The target is an ADF-H domain-containing protein from Saccharomycetales.

Target sequence: MEALIYHIDTSSYEIKAETDVITSLEDLVDEVPDSSPRFILLSYPITLQDGRKSSPLVLVYFRPQTSTQEGKMLYAGAVELFRNKAGVSKVLDIDEEEELLDIPDLLQH

Starting nanobody, numbered sequentially along its chain: EVQLLESGGGEVQPGGSLRLSCAASGFTIRYYAMSWYRQAPGKQREWVSIIRRKGSTYYAESVKGRFTISRDNAKNTLYLQMSSLRAEDTAVYYCARRLSSIKNYDDERGVTYWGQGTLVTVKP

In silico complex, binder last:
């Protein structure tokens, strides 16, 4: 698997890559902030029902419950632009860091 | 391969205590919600307790105040300390790893891996 974390720069309002490539969900959980939203581009290997293998690119919209209303609104205003620029059709809404570890099961559906 | 191996079951007098252990392998328990379930003879399996990644603990009403869930992340092991045991606590106890997104802990669709179970018998 490969993941990149993006944040919105509050001075320029540009969406910027925050980290090098992250290669495990456990590391991803350790890297996300406690109280601020993030956009996460994730490629995770799955096996389809017919046995074919795929690594679909998804947007993980990480928005912890402890985020400020201003932070939530900032990211909500940018999510569609980010999704279109990244070329991603599938979005996973995650509001607790622990739920990041549910992603393999979420992608099997 | 993910495995969960329970131990520490046995026979105990009413009012007695036992500590159950669950050795986890194939994953690091500190990242996951870990839980205990039990199944009494002839009854449906029921949720007992859960410890969330950040250490929050929750209990079924029937065991609250008598059972304590804990873990040792260095040993990759989950525990259930049972005290003030009663005849109705007689059951096979199962260790389980859960999805975090299914908040109803009685909903076993949230269980991703089960242990084999350990028997606890509280003598009449």
């Amino acid at each position: 698997m490969e993941a990149l974390i993006y944040h919105i720069d509050t001075s320029s309002y540009e969406i910027k890559a925050e980290t090098d490539v992250i290669t495990s969900l456990e590391d991803l959980v350790d890297e996300v902030p406690d109280s601020s939203p993030r956009f996460i581009l994730l490629s995770y290997p799955i096996t389809l029902q017919d046995g074919r293998k795929s690594s679909p690119l998804v947007l993980v919209y990480f928005r912890p419950q402890t985020s400020t209303q201003e932070g939530k609104m900032l990211y909500a205003g940018a999510v569609e632009l980010f999704r279109n620029k990244a070329g991603v059709s599938k979005v996973l809404d995650i509001d607790e860091e622990e739920e990041l570890l549910d992603i393999p099961d979420l992608l099997q559906h | 391969e993910v495995q969960l191996l329970e131990s520490g079951g046995g026979e105990v007098q009413p009012g007695g205590s036992l500590r159950l252990s669950c050795a986890a392998s194939g994953f690091t328990i500190r990242y996951y919600a870990m839980s205990w379930y039990r199944q009494a003879p002839g009854k449906q399996r029921e949720w007992v307790s859960i410890i969330r990644r950040k250490g929050s603990t929750y209990y079924a009403e029937s065991v609250k105040g008598r059972f304590t869930i804990s873990r040792d992340n260095a040993k990759n092991t989950l525990y259930l300390q049972m005290s003030s045991l009663r005849a109705e606590d007689t059951a096979v106890y199962y260790c389980a790893r859960r999805l975090s997104s299914i908040k109803n802990y009685d909903d076993e669709r949230g269980v991703t891996y089960w242990g084999q179970g350990t028997l606890v018998t509280v003598k009449p």

All structures and outcomes here are computed by a prediction model rather than measured, and real binding may differ.

## Candidate 1: Y32R/S101K

Two changes add positive charge to the binder. In CDR1, Y32 hydrogen bonds to target E26 and rests against target L101. In CDR3, S101 touches target E99 and hydrogen bonds to target D102 through both backbone and side chain.

By the score, the pair is far inferior to the starting design, which remains the current lead. The model cannot place the binder with confidence. Extra charge apparently does not compensate for the original contacts, though either change could be responsible.

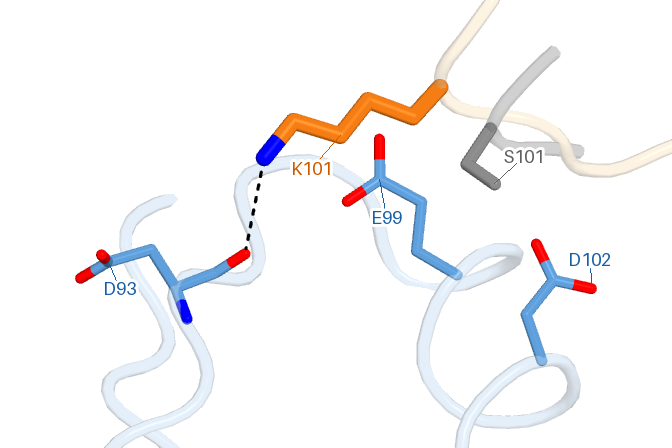
S101K beside target D93, E99 and D102, with the old side chain in gray, the new one in orange and target residues in blue. Throughout, dashed lines are the polar contacts of just the one model drawn; only those that persist from model to model count as bonds in the text.

## Candidate 2: S100N

Binder S100, in CDR3, sits against target E98 and E99, with a side-chain hydrogen bond to E98 and a backbone one to target D102. Asparagine here is inferior by the score and is not kept. No reliable bound arrangement emerges. Asparagine can also form hydrogen bonds, so its greater bulk is the more likely problem.

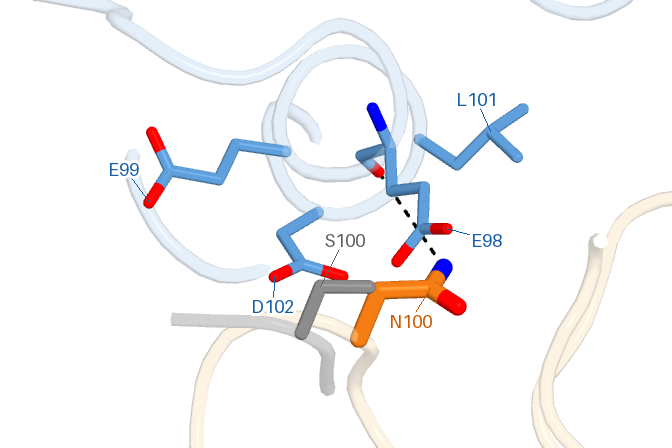
S100N with target E98, E99, L101 and D102.

## Candidate 3: S100A

Alanine removes the hydroxyl through which binder S100 bonds to target E98. This candidate is superior by the score and becomes the current lead. A100 still nestles against target E98 and E99 and keeps the backbone hydrogen bond to target D102. The hydroxyl seems dispensable, perhaps because its bond does not repay the cost of taking a polar group out of water.

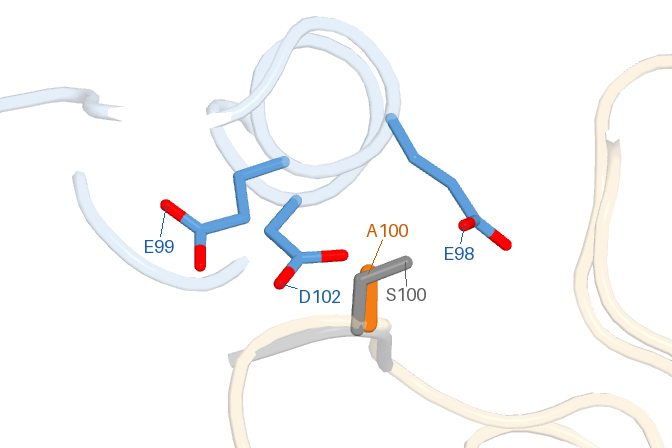
S100A with target E98, E99 and D102.

## Candidate 4: R53I

In CDR2, binder R53 forms salt bridges with target D30 and E97, lies along target V29 and E98, and makes a backbone hydrogen bond to E98. With isoleucine in its place, the design is far inferior to the current lead by the score. The predicted binding mode becomes uncertain. A short side chain that branches next to the backbone may be unable to cover the surface that arginine spans.

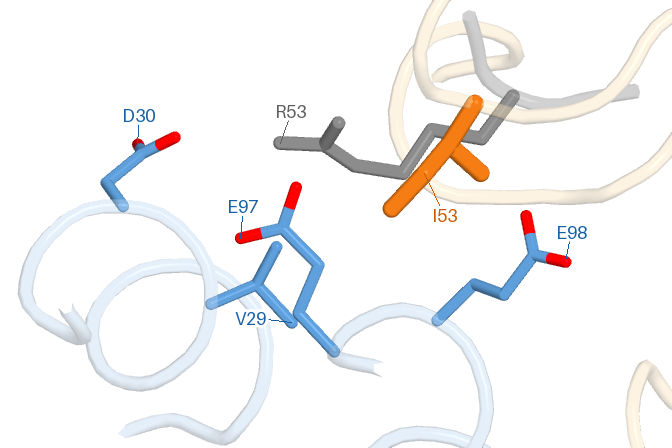
R53I among target V29, D30, E97 and E98.

## Candidate 5: R52N

The neighboring CDR2 arginine, R52, pairs with both target E96 and E98. Changing it to asparagine gives a candidate that is inferior by the score, so arginine stays. N52 only grazes target E98. The backbone hydrogen bond from binder A33 to target E98 also disappears, as does the salt bridge from binder K54 to target E97. A short, neutral amide probably lacks both the reach and the charge to hold this acidic patch.

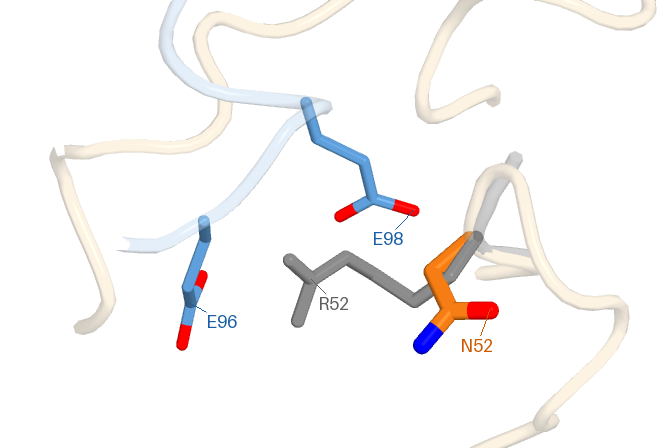
R52N with target E96 and E98.

## Candidate 6: A33R

Binder A33, in CDR1, meets the target only through a backbone hydrogen bond to E98. An arginine here is about level with the current lead by the score and is not adopted. R33 forms salt bridges with target E96 and E98 and leans on E98, while binder K54 loses its bridge to target E97. Gain and loss may cancel, and a second arginine may add little at glutamates that binder R52 already engages.

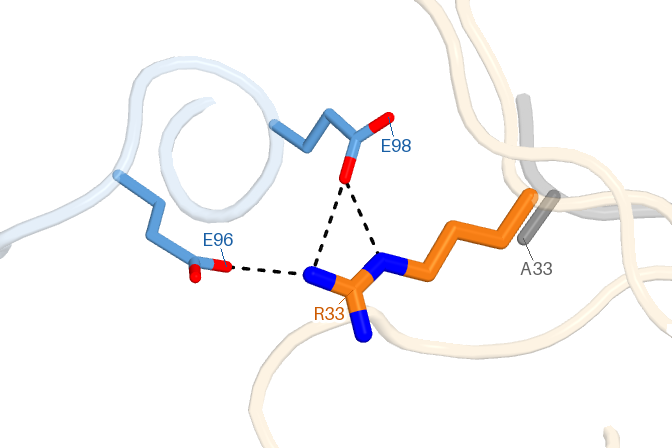
A33R with target E96 and E98.

## Candidate 7: R52K

Lysine keeps the positive charge of binder R52, which bridges target E96 and E98. By the score the result is inferior, and the current lead stands. K52 makes only marginal contact with the two glutamates, and binder S101 no longer touches target E99. Together with R52N, this suggests that charge alone is insufficient: arginine's broad guanidinium group can engage two carboxylates more readily than a single amine can.

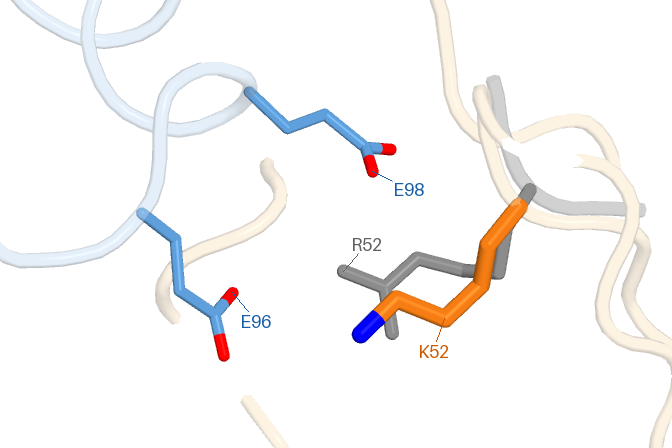
R52K with target E96 and E98.

## Candidate 8: L99D

Binder L99, in CDR3, lies against D102 and D105 on a helical part of the target. The aspartate variant is far inferior by the score and is dropped. The model finds no dependable placement for it. A carboxylate here would face two others, so repulsion and the loss of leucine's packing are both plausible causes.

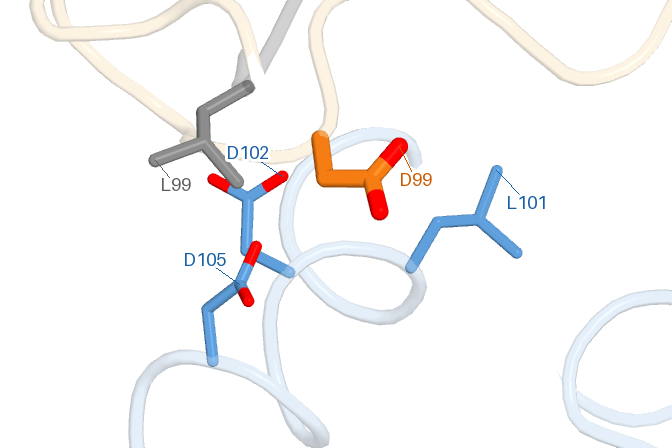
L99D, overlaid on the earlier design's pose, with target L101, D102 and D105.

## Candidate 9: Y31K

The ring of binder Y31, in CDR1, rests on target E26 and D30, and the residue also hydrogen bonds to D30. Lysine at this position proves far inferior by the score, and tyrosine is retained. The complex is no longer predicted with confidence. Although lysine complements the nearby acids in charge, its flexible chain probably cannot replace the flat packing surface of a ring.

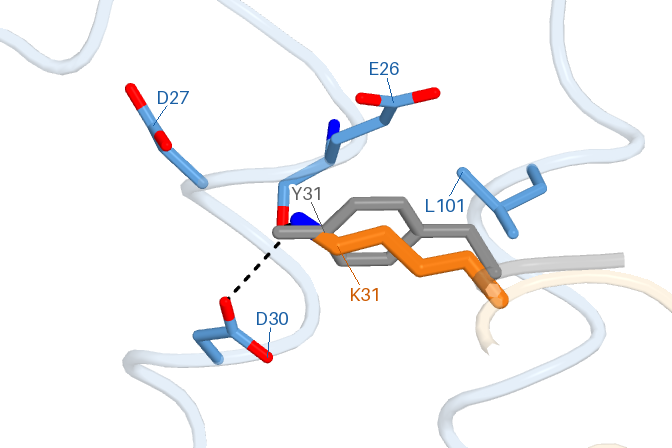
Y31K with target E26, D27, D30 and L101.

## Candidate 10: Y31D

Aspartate now replaces the same binder tyrosine over target E26 and D30. This too is far inferior to the current lead by the score, again without a trustworthy bound structure. Repulsion from the target's acids may contribute, but since both charges fare badly, the missing ring is the simpler shared explanation.

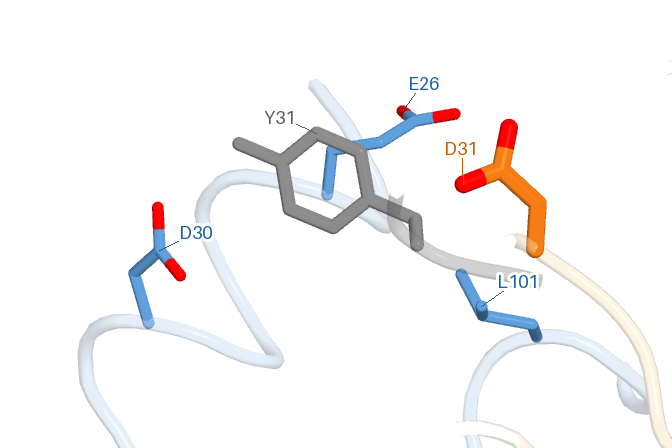
Y31D with target E26, D30 and L101.

## Candidate 11: Y32D/S101I

Binder Y32, which contacts target E26 and L101, becomes aspartate, and binder S101, which contacts target E99 and D102, becomes isoleucine. The combination is far inferior by the score, and neither change is kept. How it would sit on the target is unresolved. An acid near target E26 could be repelled, and a branched side chain could crowd the approach of CDR3 to target D102, but the two effects cannot be separated.

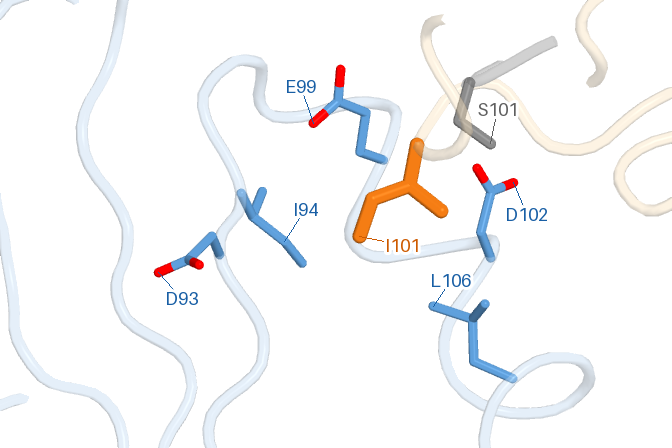
S101I with target D93, I94, E99, D102 and L106.

## Candidate 12: L99V

Valine preserves the hydrophobic character of binder L99, which sits against target D102 and D105, but is one carbon smaller. By the score it is far inferior, so leucine stays. The model settles on no convincing complex. Hydrophobicity alone appears insufficient here, and valine's shorter reach or its branching beside the backbone may spoil the fit.

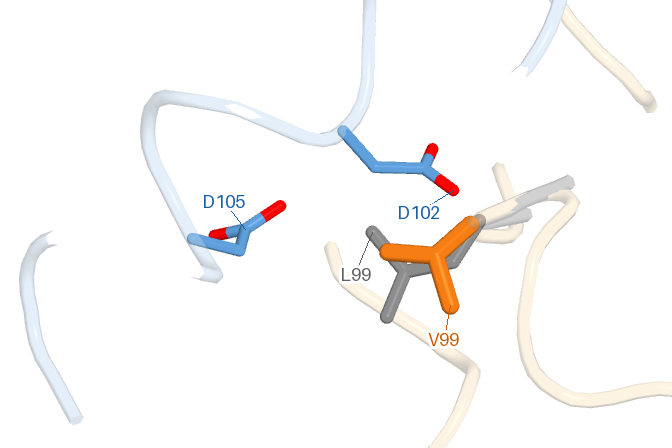
L99V with target D102 and D105.

## Candidate 13: Y31K/K103Y

This candidate puts lysine in place of binder Y31, which covers target E26 and D30, and tyrosine in place of CDR3 residue K103, which bridges to target E96 in the current lead. It is far inferior by the score and is set aside. Its position on the target is uncertain. Y31K alone already causes a large drop, so the result says little about K103Y.

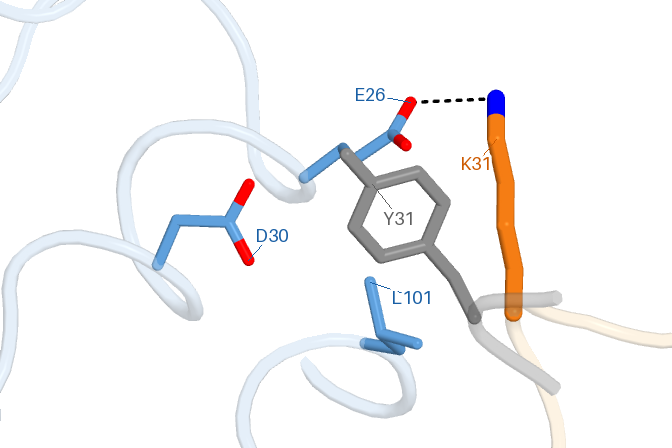
Y31K with target E26, D30 and L101.

## Candidate 14: R53Y

Tyrosine replaces binder R53, which bridges target D30 and E97 and lies across target V29 and E98. The design is superior by the score and takes over as the current lead, now carrying R53Y/S100A.

Y53 packs against target V29, E97 and E98 and keeps the backbone hydrogen bond to E98. Both salt bridges are gone, as is the backbone bond from binder A33 to target E98. Read alongside R53I, this suggests that shape matters more than charge here: arginine and tyrosine both offer a long reach and a flat group, while isoleucine offers neither.

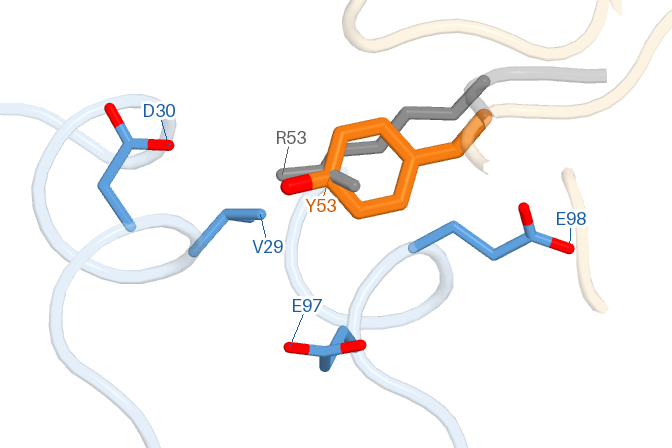
R53Y among target V29, D30, E97 and E98.

## Candidate 15: A100H

Binder A100 fits against target E98 and E99 while its backbone bonds to target D102. Histidine in its place is inferior by the score, and alanine is kept. H100 holds on to target E98 and D102 but loses E99. Elsewhere, binder Y53 gains a hydrogen bond to target E97, while binder Y31, K54 and S101 lose contact with target V29, D34 and E99, respectively. The larger side chain may be nudging the whole binder, which agrees with the size limit suggested by S100N.

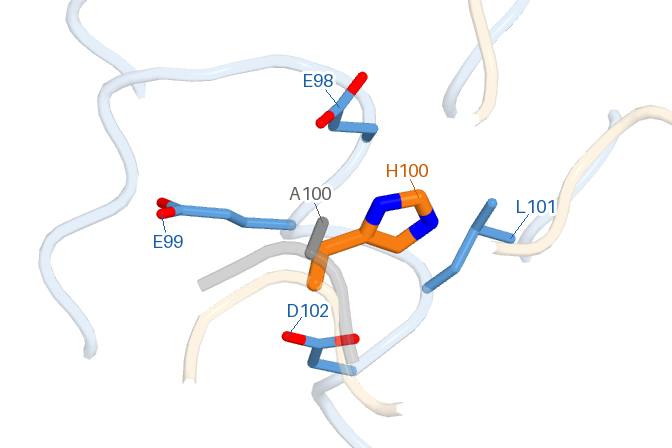
A100H with target E98, E99, L101 and D102.

## Candidate 16: I29L/S101G

Binder I29, in CDR1, has no consistent contact with the target. Binder S101 touches target E99 and bonds to target D102 through both backbone and hydroxyl. With leucine and glycine at these positions, the candidate is superior by the score, and both changes join R53Y/S100A in the current lead.

L29 likewise makes no lasting contact, and G101 keeps only the backbone bond to target D102, so the contacts do not explain the gain. Glycine might let CDR3 bend more easily, or leucine might support CDR1 from within, but neither change is tested alone.

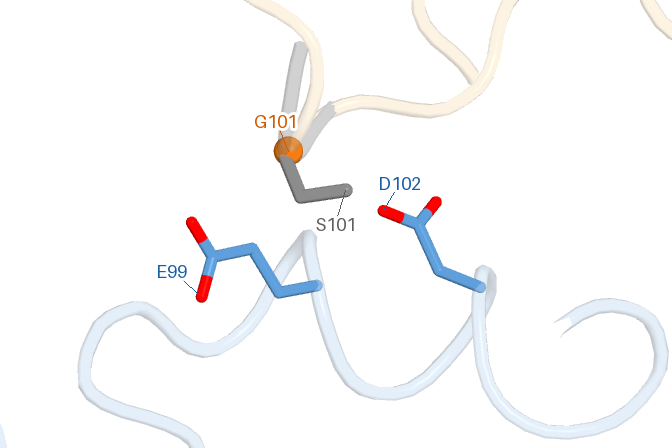
S101G with target E99 and D102.

## Candidate 17: Y31N

In the current lead, binder Y31 covers target E26, V29 and D30 and hydrogen bonds to D30. The change to asparagine is far inferior by the score and is not carried forward. No well-defined complex is predicted. A neutral polar residue thus fares poorly just as the charged ones do, strengthening the inference that this site needs a ring.

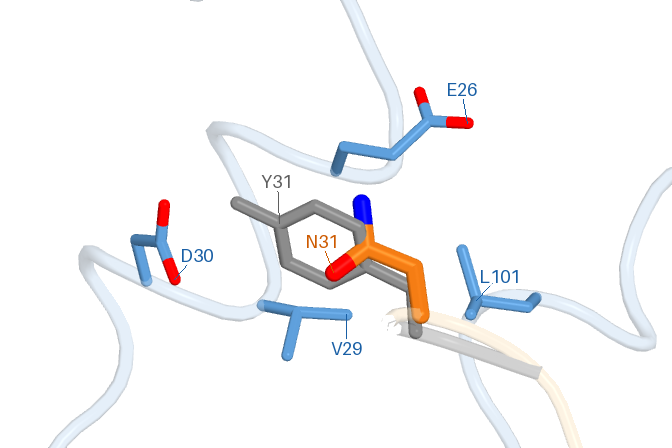
Y31N, overlaid on the earlier design's pose, with target E26, V29, D30 and L101.

## Candidate 18: L99K

Lysine brings a positive charge to the spot where binder L99 rests on target D102 and D105. By the score, this candidate is far inferior to the current lead. K99 does form a salt bridge with target D105 and lies against it, but the contact with target D102 is lost. Taken with the aspartate and valine variants, this suggests that leucine's fit across both residues is worth more than an ion pair with one.

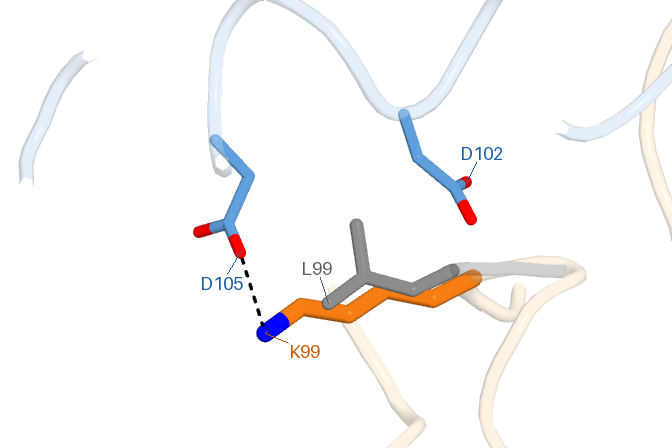
L99K with target D102 and D105.

## Candidate 19: Y31H

Histidine offers a smaller aromatic ring in place of binder Y31, which spans target E26, V29 and D30. It is inferior by the score, leaving the current lead unchanged. H31 sits on target E26 and V29 and hydrogen bonds to target D30 and the E26 backbone, but no longer packs against D30. Binder Y53 also picks up a backbone bond to target E98. The drop is milder than with lysine, aspartate or asparagine, probably because a small ring preserves part of tyrosine's coverage.

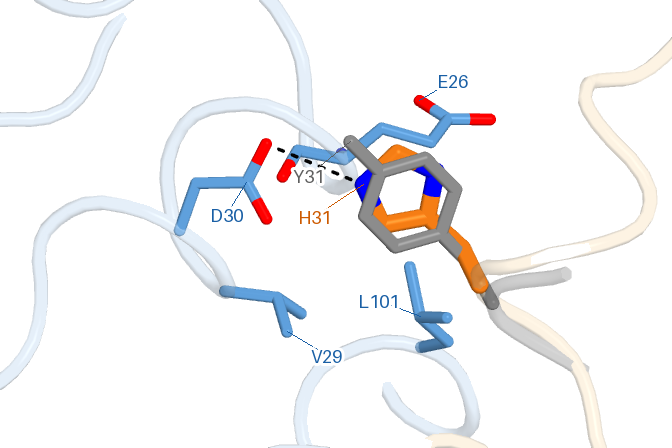
Y31H with target E26, V29, D30 and L101.

## Final design and target preferences

The best design is candidate 16, which carries I29L/R53Y/S100A/S101G and is far superior to the starting nanobody by the score. Its interface is predicted with confidence.

Final sequence: EVQLLESGGGEVQPGGSLRLSCAASGFTLRYYAMSWYRQAPGKQREWVSIIRYKGSTYYAESVKGRFTISRDNAKNTLYLQMSSLRAEDTAVYYCARRLAGIKNYDDERGVTYWGQGTLVTVKP

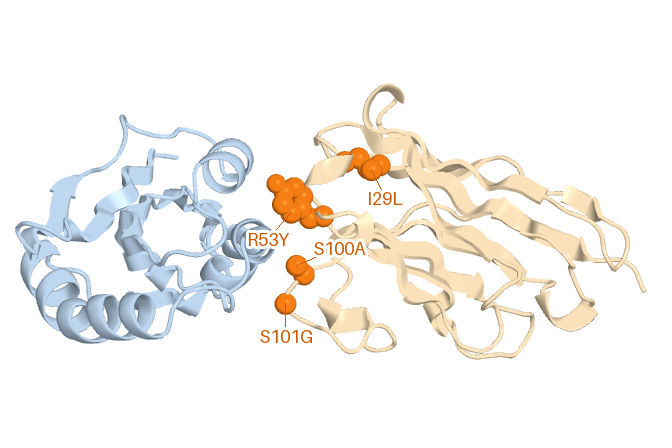
The whole final complex, with the target in pale blue, the binder in pale orange and the side chains that differ from the start as orange spheres.

Although the target site is strongly acidic, the predictions favor positive charge only at particular positions. Binder R52 pairs with target E96 and E98, and neither lysine nor asparagine matches it. Binder R30, K54 and K103 add salt bridges to target D30, to E97, and to E96 and E99, respectively, though none of the three is varied alone.

Around target V29, the predictions favor large, flat side chains. Tyrosine is the best residue tried at binder position 31, over target E26, V29 and D30, and at position 53, over target V29, E97 and E98. Binder Y32 adds contacts with target E26 and L101, but is changed only alongside another residue.

In CDR3, they favor leucine at 99 against target D102 and D105, followed by small residues whose backbones bond to D102: alanine at 100 and glycine at 101, the latter supported only in combination with I29L. The changes to avoid, by these predictions, are removing the ring at binder position 31, replacing R52 or L99, putting a short branched residue at 53, adding bulk at 100, and trading a well-packed side chain for a positive charge simply because an acid is nearby.